# Substitutions in a minibinder against a SLOG family protein

The target is a SLOG family protein from Anaerostipes.

Target sequence: MNHYVIIVSGGRDFKNEELLRRGLDQLLIKRNIMSFEFVSGRASGVDTLTEKYCKERNFKFTPFTIKRNRYGATAESIRSKQMVDYAKENGDRQILVAFWDGKSTRVDRFIAIANKMNFLVEKIIS

Starting binder sequence: MTRRERAEEHFKAAVRFARWLVAAKDSLTEEIRRQARQKIRETIREARRQGFYDLARQLEELLRRL

This is the structural model for those sequences.
Amino acid sequence: MNHYVIIVSGGRDFKNEELLRRGLDQLLIKRNIMSFEFVSGRASGVDTLTEKYCKERNFKFTPFTIKRNRYGATAESIRSKQMVDYAKENGDRQILVAFWDGKSTRVDRFIAIANKMNFLVEKIIS
Amino acid sequence: MTRRERAEEHFKAAVRFARWLVAAKDSLTEEIRRQARQKIRETIREARRQGFYDLARQLEELLRRL
């Protein structure tokens, strides 16, 4: 059985909890994914709502925090690498779900990384 | 974590998802429920092949409710 590690990314000002819940539910159901876990950061917005979503459904969730005190200017890149490495080490398959407003360069850059790593990318316009 | 321990966690994840599907079944279309049942049957067979009989039995119970 394939185990999926699903990274969820999006804006810190994202508030549409219903869109996130429906988007993640539909991903799992339509792709017929039975074995999975979620990964995100701990920022406001999408990250916080993903954690709430996982708690409500008792789904496994692993957060990765930006550690600016330890890593300074490279902290965001290090967190992104930690999430990619975790997904490669713990999943048979990897998905990036991006709640993207069409403007965020951070989300756009993560999409580019996911494509380079041959992750399945699901963009949800927010 | 050993290969067997990782496989056990993966089947536990499948049980958690199947529980959610049962709780939400009235909001699913007939097509989605049918596809979910087929995938659960496949997962039961995999769990039995790998010796996870308790987890397979839990999936069987959930399948009957879906």

All structures here are computed, and every statement about binding is inferred from them rather than measured.

## Binder positions 43 and 14, beside target M34

The first design carries T43M in helix 2, and predicted binding is reduced relative to the starting binder. The threonine only grazes target M1 and M34, whereas the longer methionine rests against M34 in a shifted pose. Binder H10 loses its contact with target H3 and its hydrogen bond to S35, and binder F11 leaves target M1. New contacts of binder A13, F17 and W20 with target M1, I29 and L28, respectively, apparently do not compensate. The starting binder remains the current lead.

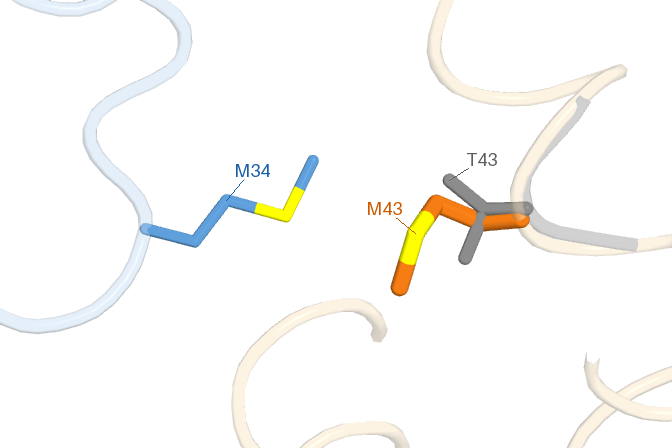
T43M beside target M34, with the old binder laid onto the new pose, the old side chain in gray, the new one in orange and the target in blue. Each close-up shows one of several predicted models, with close polar atoms joined by dashes; the text goes by what most predictions agree on, which may be fewer bonds.

With A14V in helix 1, the binder is predicted to bind more weakly. The alanine lies against target M1 and M34, and its backbone forms a hydrogen bond with the backbone of M34. The valine design cannot be placed reliably on the target. A backbone pairing holds two chains close together, which may leave little room for a branched side chain.

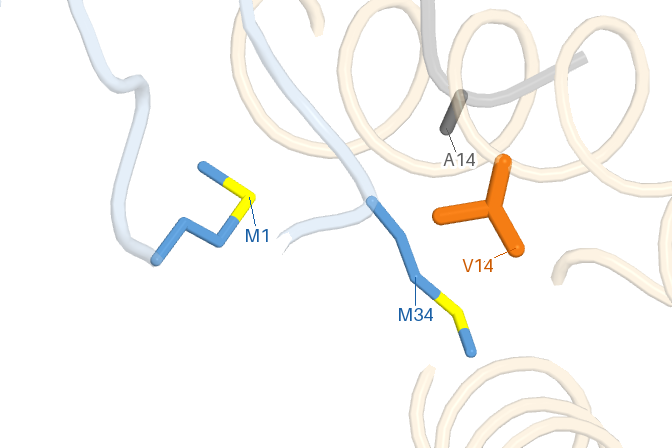
A14V with target M1 and M34.

A14E greatly reduces predicted binding. No dependable pose emerges, but glutamate would put both extra length and a negative charge where the alanine methyl group meets target M1 and M34. Burying an unpaired charge among nonpolar side chains is generally costly.

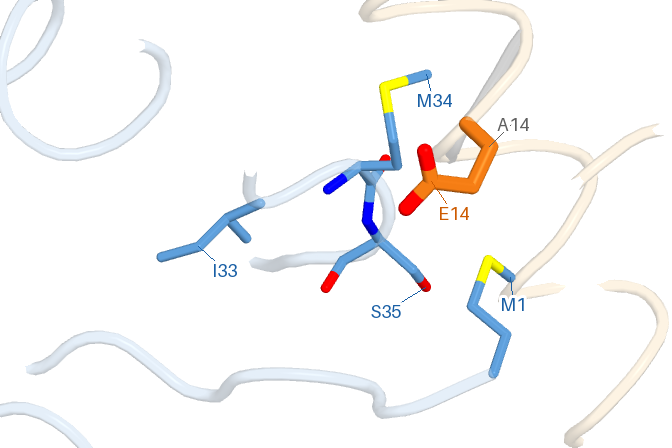
A14E laid onto the earlier pose, with target M1, I33, M34 and S35.

The A14F design is predicted to bind much more weakly, and its position on the target is uncertain. Aromatic rings often pair well with methionines such as target M1 and M34, so size is the likelier obstacle here. The current lead keeps A14.

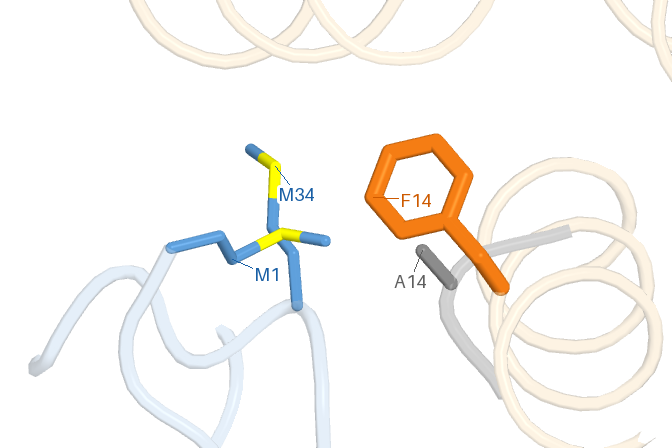
A14F next to target M1 and M34.

## Helix 1 along target H3 and M34 to F36

H10N improves predicted binding. The histidine leans on target H3 and makes a backbone hydrogen bond with target S35. Asparagine preserves both interactions and adds a hydrogen bond to H3. Its compact amide can donate or accept such bonds, and the added bond plausibly explains the gain. This design becomes the current lead, and N10 is carried forward.

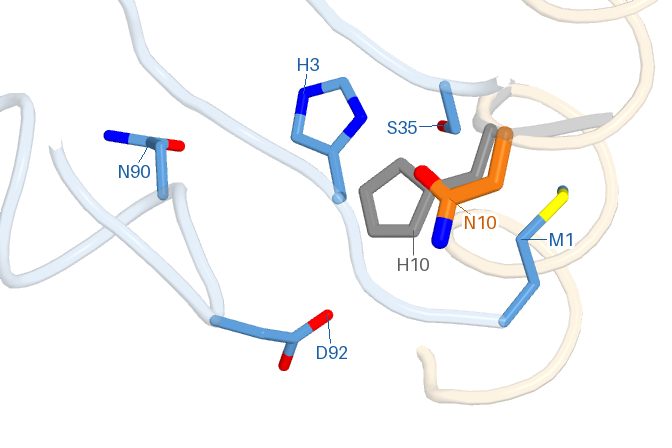
H10N among target M1, H3, S35, N90 and D92.

Predicted binding is reduced by F17L. In the current lead, the phenylalanine spans a hydrophobic patch formed by target L28, M34, F36 and F59. Leucine keeps M34 and F36 but no longer reaches L28 or F59, suggesting that it is too short for the site. Binder N10 and A13 gain contacts with target S35, including a hydrogen bond from N10, without making up the difference.

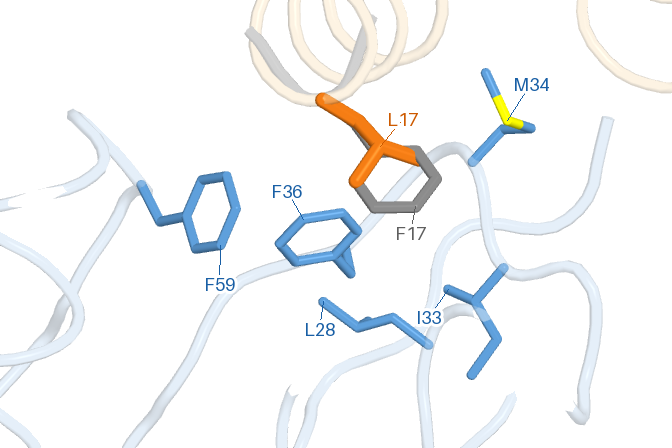
F17L with target L28, I33, M34, F36 and F59.

For F17I, predicted binding drops sharply. The design has no trustworthy pose from which to read contacts. Isoleucine is hydrophobic and the same size as leucine, but it branches next to the backbone, a shape that may fit poorly against target M34 and F36. The current lead is retained.

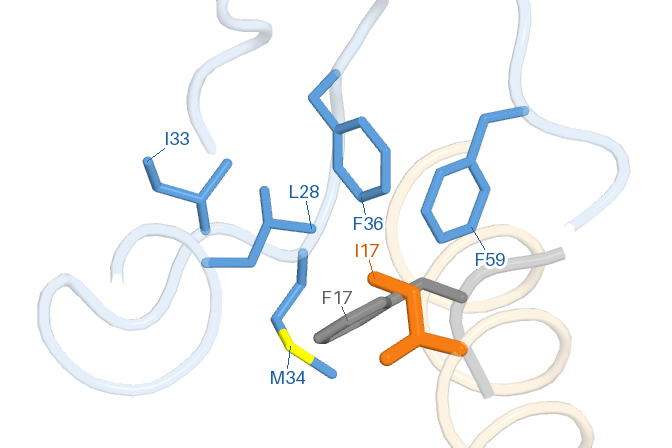
F17I facing target L28, I33, M34, F36 and F59.

The design with A14I is predicted to bind far more weakly than the current lead. There, alanine sits against target M34 and pairs with its backbone, while the isoleucine design yields no reliable complex. Crowding is again the likely cause, as with the other enlargements at this position.

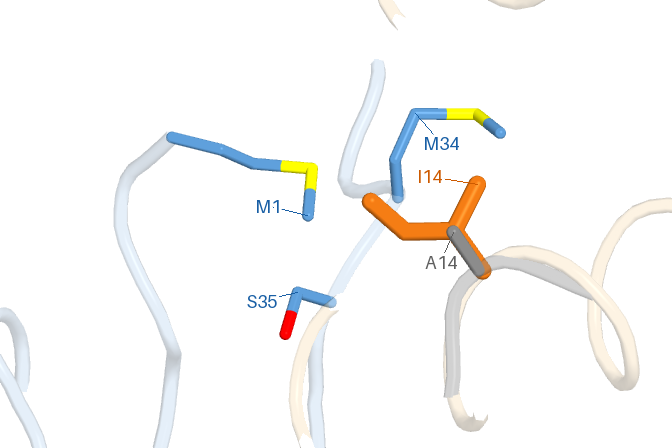
A14I laid onto the earlier pose, beside target M1, M34 and S35.

## Binder position 16 and the target loop at N58

R16Q reduces predicted binding. The arginine lies along target N58 and donates a hydrogen bond to its backbone. Glutamine loses that bond and only brushes target N58 and F59. Although it is also a hydrogen bond donor, it probably lacks the reach to serve as one here.

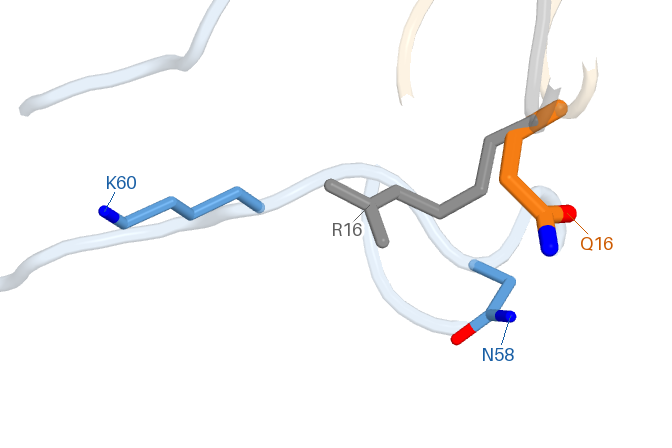
R16Q near target N58 and K60.

With R16W, predicted binding is greatly reduced. The modelled complex is too uncertain to show where the tryptophan goes. Its broad, rigid ring seems unlikely to reproduce the way a flexible arginine extends to the backbone of target N58.

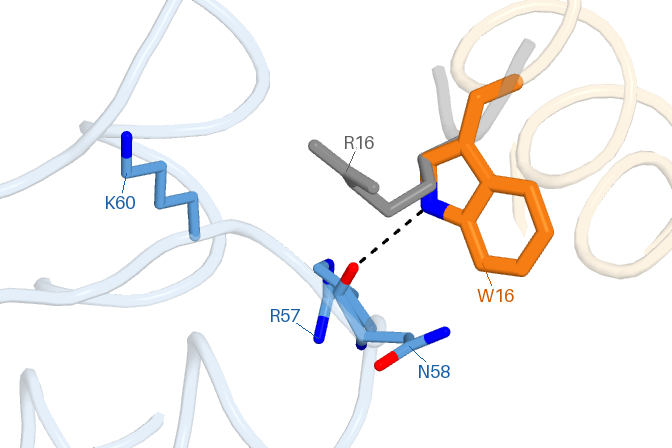
R16W with target R57, N58 and K60.

The R16Y design is expected to bind much more weakly, and it also lacks a credible pose. Tyrosine has a donor in its hydroxyl group, but the ring restricts where that group can point. Together, the substitutions here suggest that the bond to target N58 depends on a long, flexible donor, with positive charge possibly contributing. The current lead keeps R16.

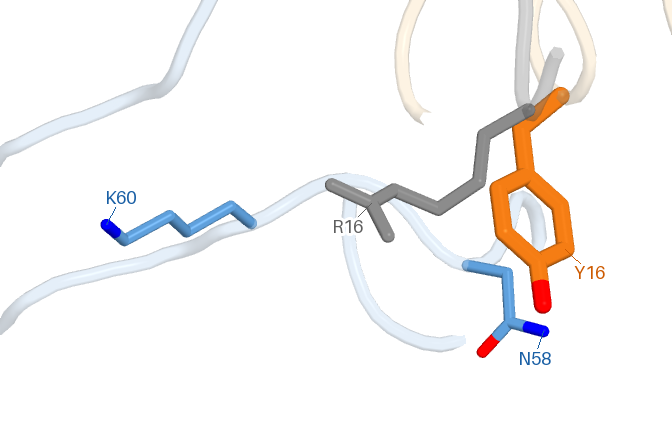
R16Y beside target N58 and K60.

## The surface around target M1 and M34

T43Y causes a large reduction in predicted binding. The threonine makes only glancing contact with target M1 and M34, and the tyrosine design cannot be positioned with confidence. Given the result with methionine, the light contact at binder position 43 probably does not signal a cavity that a larger side chain could fill.

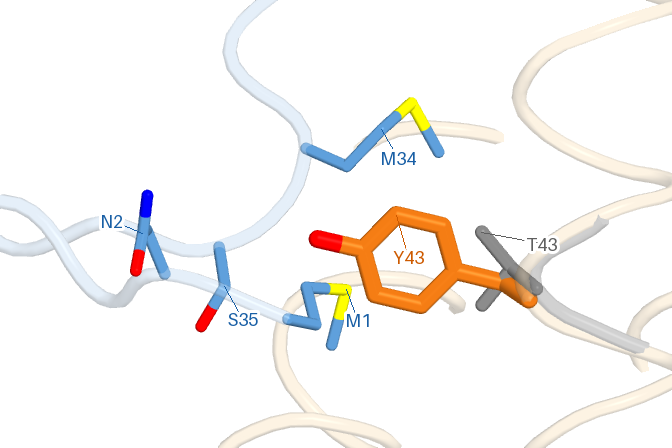
T43Y laid onto the earlier pose, with target M1, N2, M34 and S35.

A14V, now made in the binder carrying N10, reduces predicted binding. This time the pose is interpretable: valine touches target M1, M34 and S35, but the backbone hydrogen bond that alanine makes with M34 is absent. This supports the inference that extra bulk holds the backbones apart, and that wider side chain contact does not repay the loss. A14 stays in the current lead.

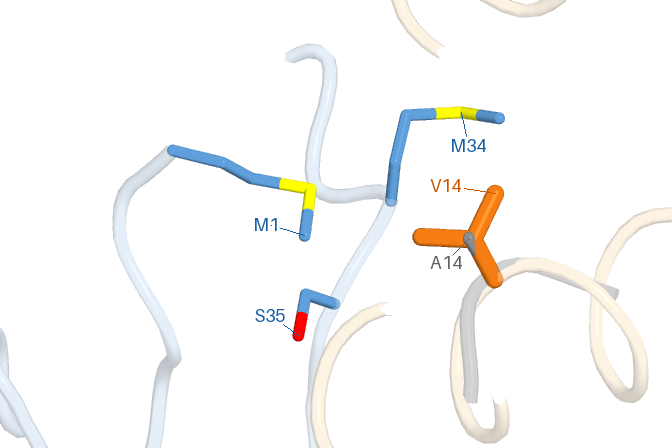
A14V with target M1, M34 and S35.

## The binder loop and the middle of helix 1

The design carrying T29S, in the loop between the binder's helices, is predicted to bind more tightly. Neither threonine nor serine makes persistent contact with the target, so the contacts do not explain the result. An indirect effect on the shape of the loop is possible. This design becomes the current lead, carrying H10N+T29S.

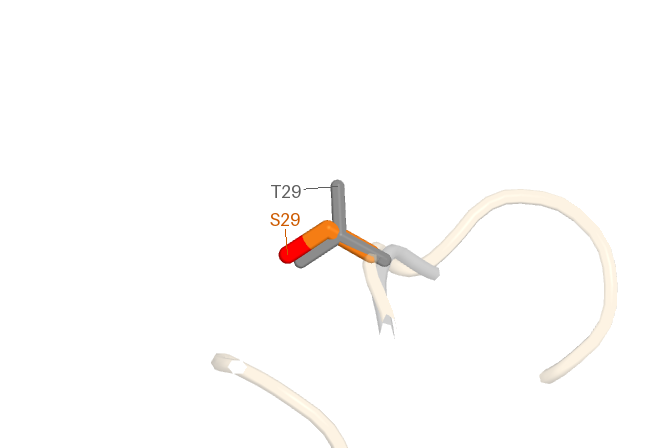
T29S in the binder, with no target residue near enough to be drawn.

F17M greatly improves predicted binding. In the current lead, phenylalanine contacts target L28, I33, M34, F36 and F59, whereas methionine keeps only L28, M34 and F36. The contacts alone therefore do not account for the gain. One reading is that an unbranched, flexible side chain settles into the patch more comfortably than the ring, while reaching L28 as leucine does not and avoiding the branch of isoleucine. M17 joins the current lead.

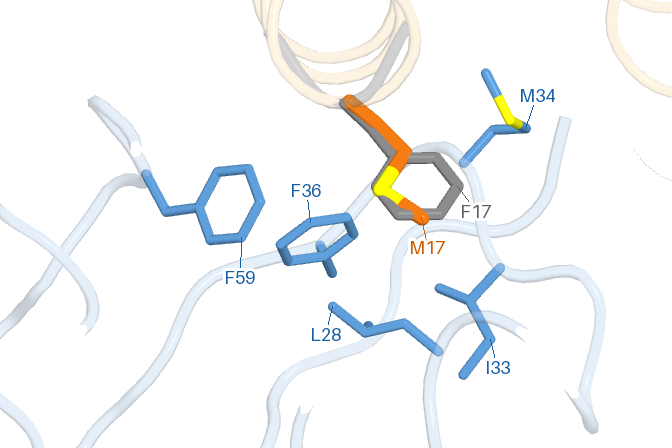
F17M among target L28, I33, M34, F36 and F59.

With A18S, predicted binding is essentially unchanged. Alanine and serine both just skim target M34, and although binder I40 loses its contact with M34, this has no evident cost. The position appears to tolerate either small side chain. The substitution is not carried forward.

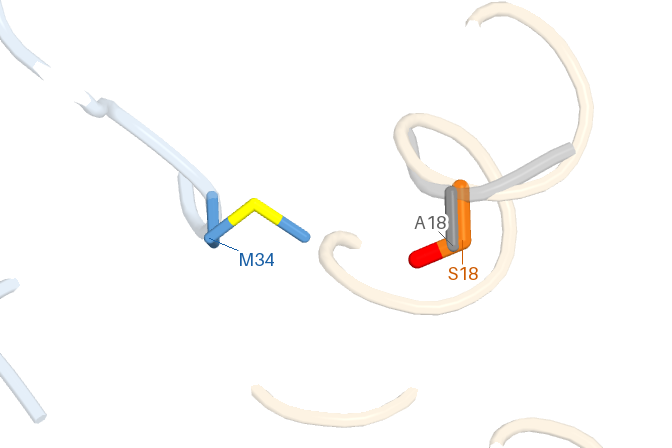
A18S beside target M34.

## The interface as a whole

The best design overall is H10N+T29S+F17M. It is predicted to bind much more tightly than the starting binder, and its interface is modelled with confidence.

Final binder sequence: MTRRERAEENFKAAVRMARWLVAAKDSLSEEIRRQARQKIRETIREARRQGFYDLARQLEELLRRL

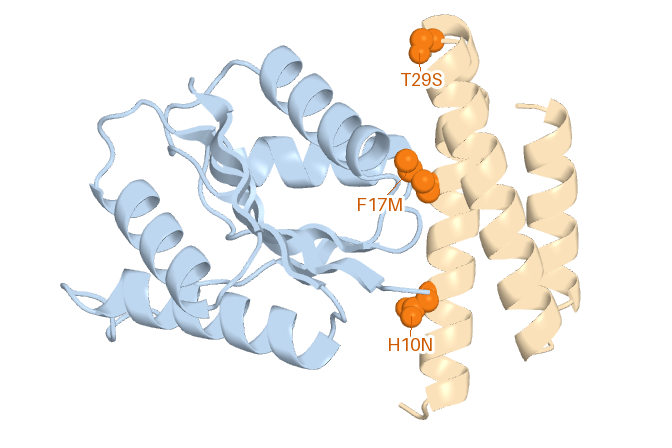
The whole final complex, with the target in pale blue, the binder in pale orange and the side chains that differ from the start as orange spheres.

The predictions favor a binder whose first helix lies close against the target around M34. Binder position 14 does best as alanine, apparently because a small side chain permits the backbone pairing with M34. Position 17 favors methionine, a flexible hydrophobic residue that reaches target L28, M34 and F36. Polar anchors flank this core: asparagine at binder position 10 for target H3 and S35, and arginine at position 16 for the backbone of target N58. Serine is preferred to threonine at binder position 29, for reasons the contacts leave open.

Other binder residues contribute to the modelled interface, though no substitution tests them. W20 covers target D25, I29, R57 and F59, while binder F11 and E46 meet target M1, with E46 bonding to its backbone. Binder I32 rests on target I29, binder K39 on target N32 and M34, and binder I40 on target M34.

The predictions disfavor anything larger than alanine at binder position 14, glutamine or aromatic rings at 16, branched aliphatic side chains at 17, and bulky replacements for threonine at 43. On this surface, they appear to reward side chains that fit the available space and preserve hydrogen bonds over those that simply touch more of the target.